Biochemist: The target is a Mos1 transposase HTH domain-containing protein from Neoptera, and the design is a minibinder.

Target sequence: MAAFEPNKVFLRGVLLHYFNMNKSAAESHRILKKVYGEHALAEQTCRKWFARFKSGDFDLGDKERPGPPKKFKDKELEELLEENSSQTLEELSSSLGVDLSTVGKHLKALGMIRKEGNWIPYELKAPRTKRSFASSKI

Starting design: SEALEFYLALWRHAVEILDGFEERLRRAKDDEEAQKALLKIIDVFEEQRRALERLIEEEEAED

Modelled complex:
């Protein structure tokens, strides 16, 4: 009965195809439901992807990563904190797929402290956070 | 069987869309970012096409 389980990225690719054919999100959802049944993306999800395609965002990957806990880099942690510096250790642990003590060790290695509900660098000077990402030289 | 016909319909649907993305890839020859994005999509579609082909072969062998 339900032996085939379509990949989510595949289903999003189907939506992109229909977007390129100038179909609406609602029409595309109806086709997905007819073809893939219970595996189809929800209409709200189809509308979300159509909005992203309209804005020029064609990245079909998930924004969240279910954790392979062994391969995160310090940059991934830094990026999470730049997006939301008020995240708890539990939230960071879930996002990175590692236990609380591992996240804490990495935060300490980055020189981050928790202050007033936010993770901030221990040595706050001139704004330098983008230099580490841009690999800029003086 | 009904399962076989279902898998064949899904396979045809995936192939049709895959052809569309391959055509877009050919037309994107000067756009390296578009080429990379299209190749990732094509890889995903090819994986799903192959998975369907295995299911079709299994159903044919049983019937």
């Amino acid at each position: 009965m339900a032996a085939f389980e379509p990949n989510k990225v595949f289903l999003r690719g189907v939506l992109l195809h229909y977007f390129n054919m100038n179909k609406s999100a609602a029409e595309s959802h109806r086709i997905l439901k007819k073809v893939y049944g219970e595996h189809a993306l929800a209409e709200q999800t189809c509308r979300k992807w159509f909005a992203r395609f309209k804005s020029g965002d064609f990245d079909l990957g998930d924004k969240e990563r279910p954790g392979p806990p062994k391969k995160f880099k310090d940059k991934e942690l830094e990026e999470l904190l730049e997006e939301n510096s008020s995240q708890t250790l539990e939230e960071l642990s879930s996002s990175l797929g590692v236990d609380l003590s591992t996240v804490g060790k990495h935060l300490k290695a980055l020189g981050m402290i928790r202050k007033e509900g936010n993770w901030i660098p221990y040595e706050l000077k001139a704004p330098r956070t983008k230099r580490s990402f841009a690999s800029s030289k003086i | 069987s009904e399962a076989l016909e279902f898998y064949l319909a899904l396979w045809r649907h995936a192939v049709e869309i895959l052809d569309g993305f391959e055509e877009r890839l050919r037309r994107a020859k000067d756009d390296e970012e578009a080429q990379k994005a299209l190749l990732k999509i094509i890889d995903v579609f090819e994986e799903q096409r192959r998975a369907l082909e295995r299911l079709i072969e299994e159903e044919e062998a049983e019937d």

How does it sit?

Structural biologist: Two binder helices lie against a largely hydrophobic surface. On the first, H13 hydrogen-bonds to target Y18 and Y36, with I17 and F21 further along. On the second, V44, F45 and Q48 surround target F10, while L52 and L55 meet target F4. All structures and outcomes here are computed rather than measured, and real binding may differ.

Biochemist: Should H13M with F45I and L52I be considered a gain-of-binding candidate?

Structural biologist: No, predicted binding falls sharply, with no reliable placement. Methionine cannot replace H13's hydrogen bonds, and isoleucine lacks the ring F45 lays over target F10, G13 and V14. Either could matter, as could reshaping L52.

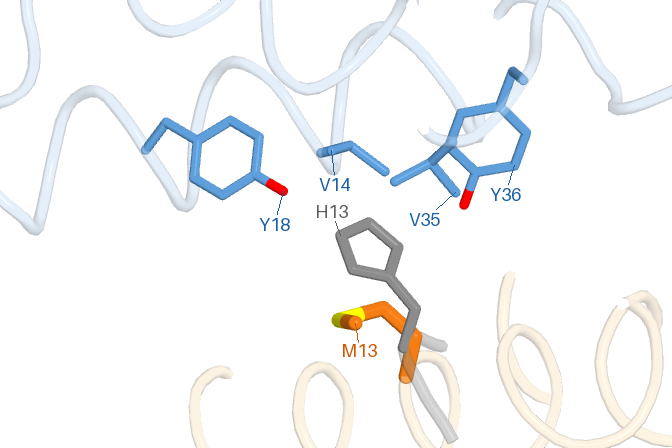
H13M overlaid on the earlier pose near target V14, Y18, V35 and Y36, with the old side chain gray, the new orange and target residues blue. In every panel, a dashed line is a polar contact in that particular model; the text goes by what most predictions agree on, which may be fewer bonds.

Biochemist: Would I17L, F21H and L52R disrupt binding?

Structural biologist: Yes, severe disruption is predicted, and the pose becomes uncertain. I17 touches target V14 and H17; F21 covers target G13, L16 and H17. Making positions 21 and 52 polar plausibly weakens hydrophobic packing at both ends.

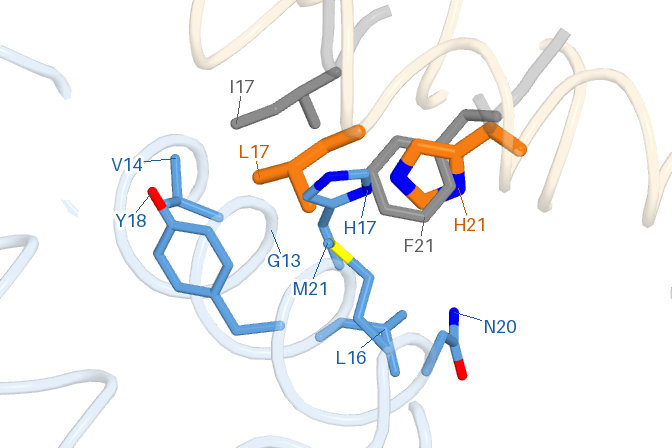
F21H and I17L overlaid on the earlier pose near target G13, V14, L16 and H17.

Biochemist: What do L52G and L55N do to complex formation?

Structural biologist: It is predicted to be disfavoured, with no dependable pose. Both leucines rest against target F4. Glycine and asparagine offer that ring little hydrophobic surface, and glycine may also loosen the helix.

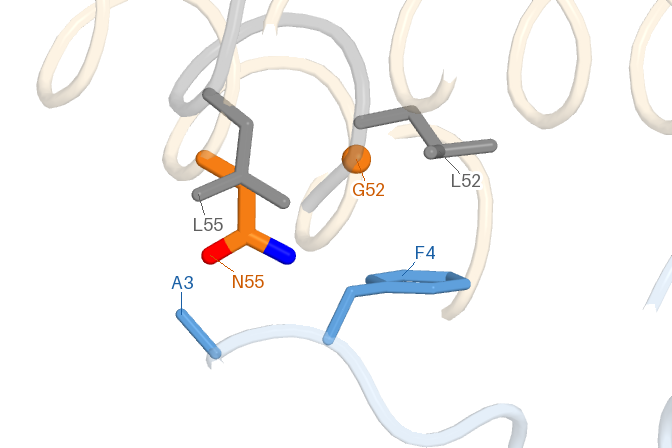
L55N and L52G near target A3 and F4.

Biochemist: Does H13M with I17V and Q48I gain binding?

Structural biologist: No, the predicted loss is large, and no clear arrangement emerges. Valine shortens position 17, while the other mutations remove hydrogen-bonding groups, including Q48's link to the backbone of target N7. Their effects cannot be separated.

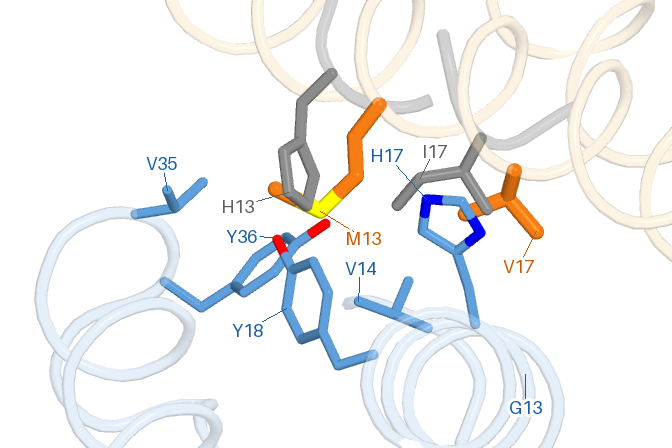
H13M and I17V near target V14, H17, Y18 and Y36.

Biochemist: Would Y7F disrupt binding?

Structural biologist: No, predicted binding looks undisturbed. The pose shifts, but either ring touches target F4, suggesting the hydroxyl adds little here. The starting design remains the best design so far.

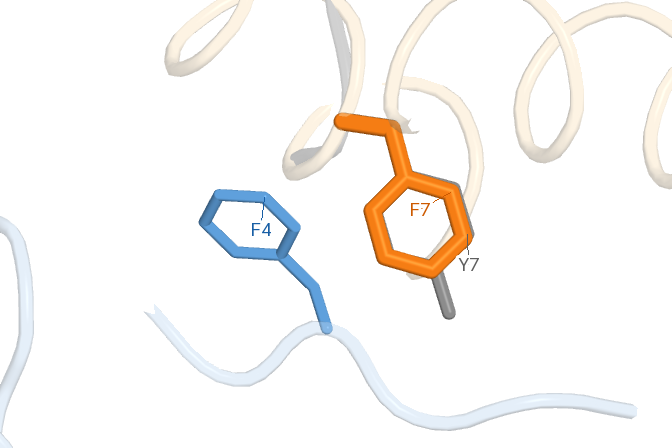
Y7F beside target F4, with the old binder overlaid on the new pose.

Biochemist: How does complex formation fare with I17H?

Structural biologist: It is predicted to be strongly disfavoured. This mutation alone leaves the binder without a convincing placement. Isoleucine fits against target V14 and H17, where a flat, polar imidazole probably suits the space poorly.

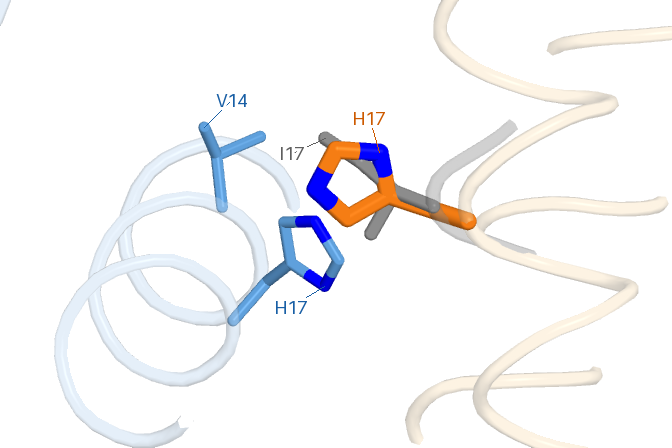
I17H overlaid on the earlier pose near target V14 and H17.

Biochemist: Is F45I with L55M a gain-of-binding candidate?

Structural biologist: No, it is expected to lose binding, and its pose is unresolved. Isoleucine may not cover the surface around target G13 as phenylalanine does, though flexible methionine replacing leucine beside target F4 could contribute.

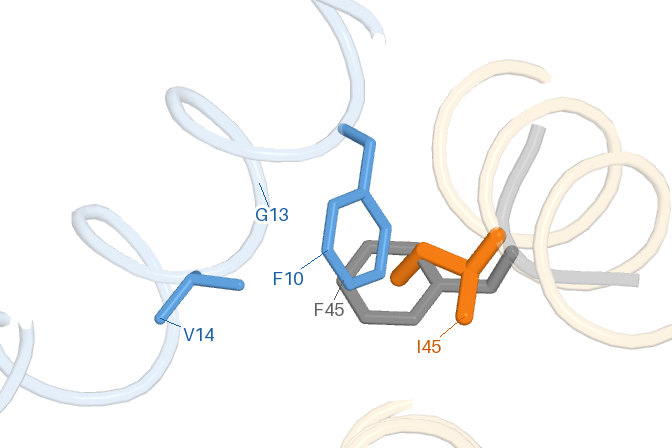
F45I near target F10, G13 and V14.

Biochemist: Would I41F, Q48Y and L52Y disrupt binding?

Structural biologist: Yes, heavily, in the prediction, with no trustworthy pose. The original residues meet target L60, N7 and F4, respectively. Three bulky rings may crowd these sites, and Q48's amide is gone.

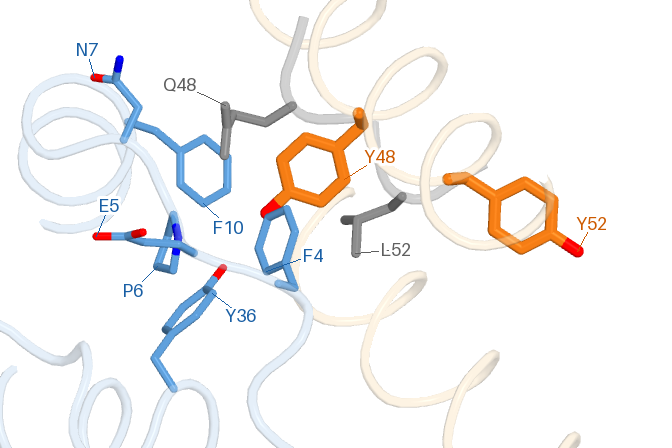
Q48Y and L52Y overlaid on the earlier pose near target F4, N7 and F10.

Biochemist: What is the outlook for complex formation with L10Q?

Structural biologist: It is predicted to be favoured, making this the best design so far. Leucine touches target F4, V35 and Y36; glutamine keeps only Y36. As the pose shifts, binder Q48 meets target P6 but loses its hydrogen bond to N7. These contacts don't readily explain the gain.

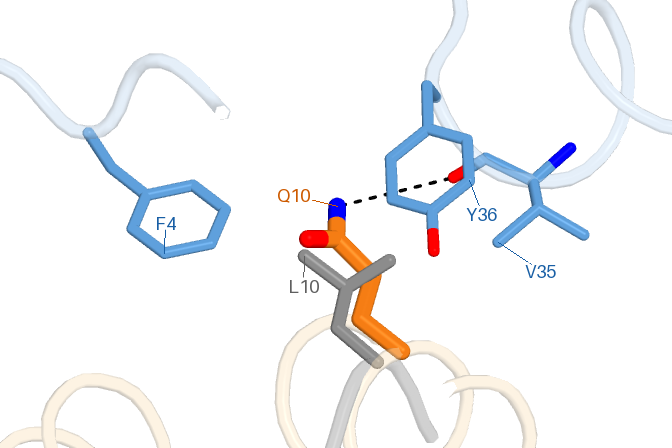
L10Q near target F4, V35 and Y36.

Biochemist: On that background, do F6Q, Y7F and G20Y gain binding?

Structural biologist: Yes, the predicted gain is large, and all three carry forward. Position 6 gives up a marginal contact with target V35, while F7 now lies against target A2, A3 and F4. Y20 supplies a side chain where glycine has none, touching target H17 and hydrogen-bonding to target N20. In the shifted pose, binder Q48 regains its hydrogen bond, although R24 leaves target N20. No single mutation can take the credit.

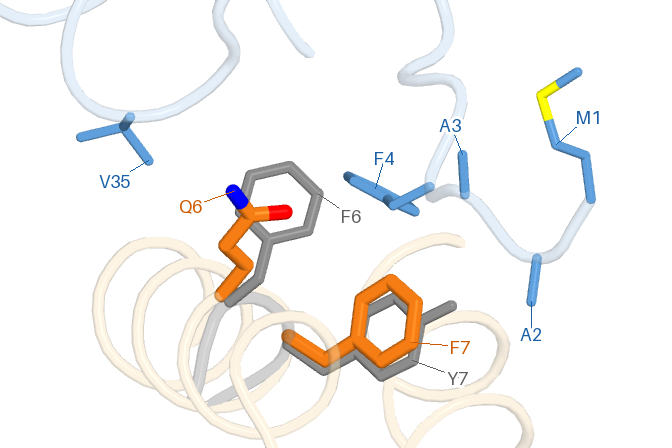
Y7F and F6Q near target A2, A3, F4 and V35.

Biochemist: Would F7I and A51S disrupt binding?

Structural biologist: Yes, predicted binding weakens. I7 loses the ring's contacts with target A2, A3 and F4, and S51 loses alanine's slight touch on F4. The binder moves, breaking Y20's hydrogen bond. Isoleucine may lack the necessary reach.

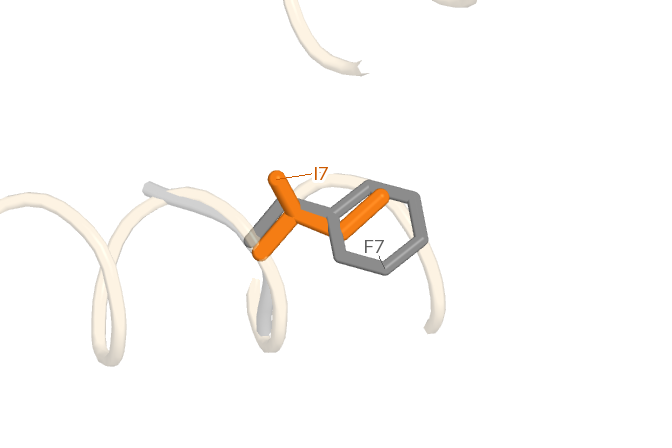
F7I, with the old binder overlaid on the new pose and no target residue near enough to draw.

Biochemist: What happens to complex formation with Q10A, V44I and L52R?

Structural biologist: It is predicted to be strongly disfavoured, with no settled pose. In the best design so far, Q10 hydrogen-bonds to the backbone of target V35, which alanine cannot do. Isoleucine adds bulk beside target V9 and F10, and arginine brings charge near target F4. Any could contribute.

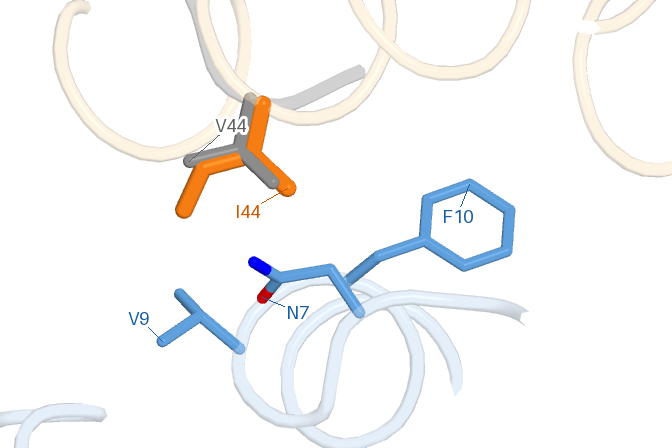
V44I overlaid on the earlier pose near target N7, V9 and F10.

Biochemist: Should F45M, Q48L and A51E count as gaining binding?

Structural biologist: No, predicted binding drops steeply, and the placement is unreliable. The candidate gives up both the ring against target F10 and the amide bonded to target N7, and adds charge near target F4, all plausible costs.

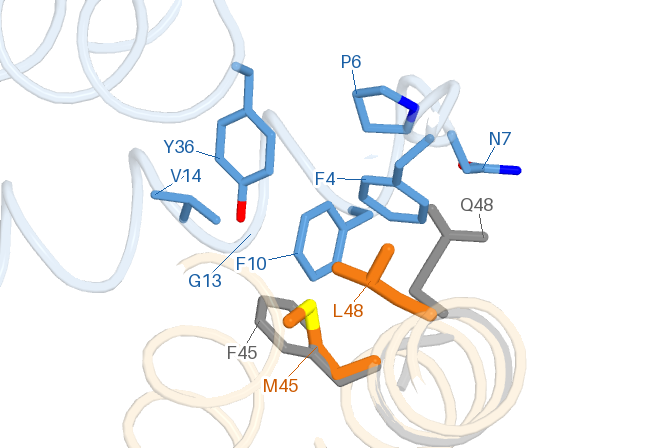
Q48L and F45M overlaid on the earlier pose near target N7, F10, G13 and V14.

Biochemist: Would Y20H and A37R disrupt binding?

Structural biologist: No, they enhance predicted binding, giving a new best design so far. The pose shifts, and H20 keeps the contact with target H17 but not the hydrogen bond to N20. R37 reaches target F58, where alanine makes no steady contact. Arginine can sit well against aromatic rings, but neither mutation is isolated.

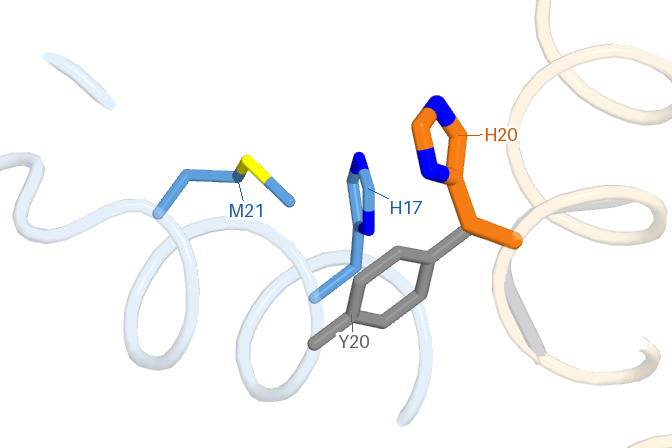
Y20H near target H17 and M21, with the old binder overlaid on the new pose.

Biochemist: How do H20Y, K29E and E47R affect complex formation?

Structural biologist: It is predicted to be disfavoured. Y20 touches target L16 instead of H17, and binder F7, I17 and F21 each lose a contact as others form. Positions 29 and 47 have no steady contact before or after, so any effect of their charge reversals is probably indirect.

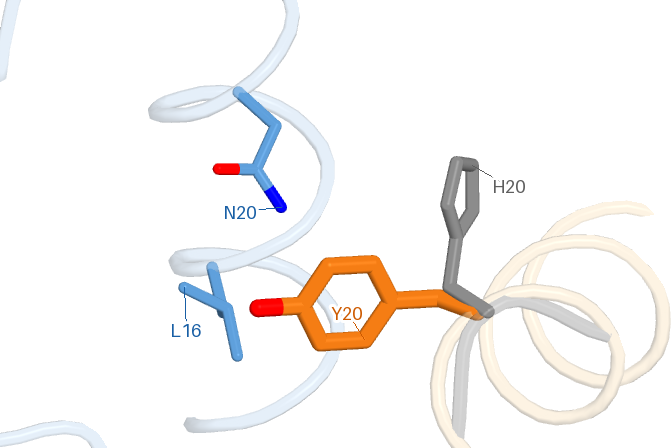
H20Y near target L16 and N20, with the old binder overlaid on the new pose.

Biochemist: Do L25I, F45L and E57R make a gain-of-binding candidate?

Structural biologist: No, a large loss is predicted. L45 keeps target F10 but loses G13 and V14. In the altered pose, I25 meets target L124 and R57 grazes target F133, while binder R49 approaches target R131, a potentially repulsive pairing. The new contacts apparently don't compensate.

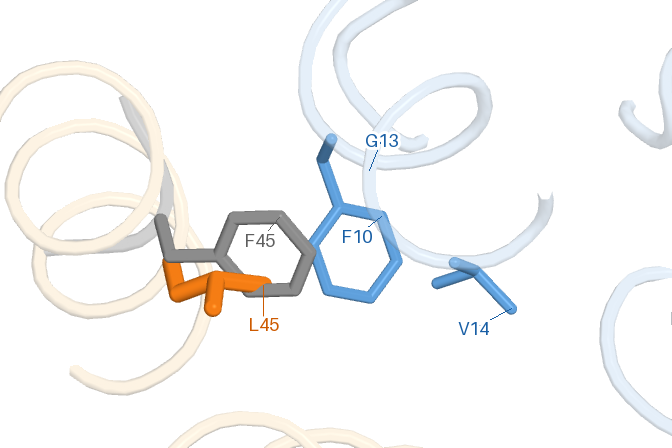
F45L near target F10, G13 and V14.

Biochemist: Would E22D and V44Y disrupt binding?

Structural biologist: Yes, binding is expected to suffer. Y44 keeps valine's contacts with target V9 and F10 and adds a hydrogen bond to N7, but binder I17 and H20 both lose target H17. The larger ring may displace the binder. Position 22 makes no steady contact either way.

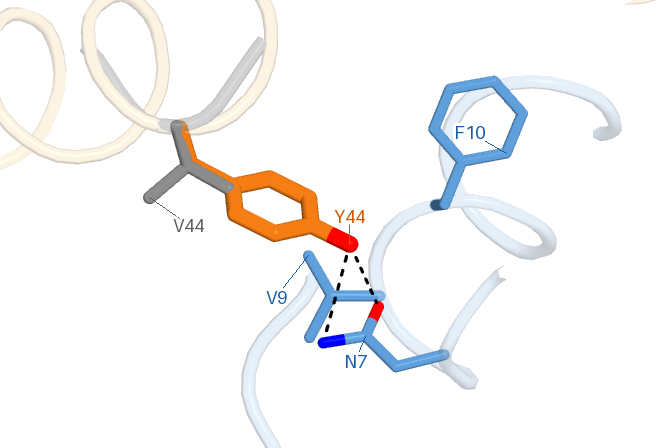
V44Y near target N7, V9 and F10, with the old binder overlaid on the new pose.

Biochemist: Which design comes out best overall?

Structural biologist: The one carrying F6Q, Y7F, L10Q, G20H and A37R. It is predicted to bind far better than the start, with a confidently modelled interface that includes a salt bridge from binder D43 to target K108.

Final design: SEALEQFLAQWRHAVEILDHFEERLRRAKDDEEAQKRLLKIIDVFEEQRRALERLIEEEEAED

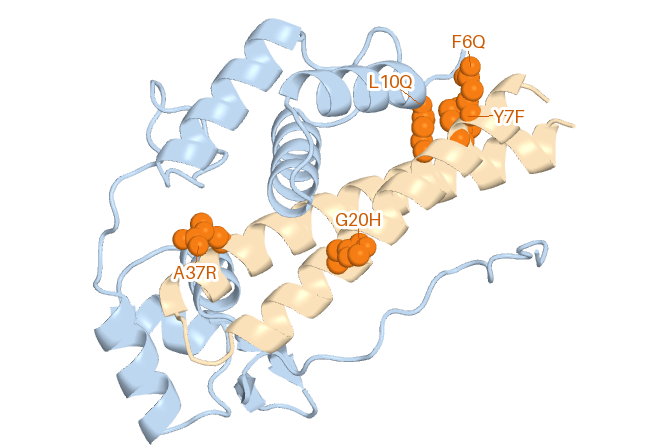
The final complex, with the target pale blue, the binder pale orange and side chains differing from the start as orange spheres.

Biochemist: What does this target want from a binder?

Structural biologist: The predictions favour a closely fitted hydrophobic centre: binder I17 against target V14 and H17, phenylalanines at 21 and 45 around target G13, and compact V44 beside target V9 and F10. Target F4 suits a ring at binder position 7 and leucines at 52 and 55.

They also favour well-placed polar groups: binder H13 for target Y18 and Y36, Q10 and Q48 for the target backbone, H20 beside target H17, and R37 reaching target F58.

They argue against histidine at binder position 17, losing the ring at 45 or the amide at 48, enlarging 44, and putting charge near target F4. Only the first of these warnings rests on a single mutation; the others are inferred from combinations.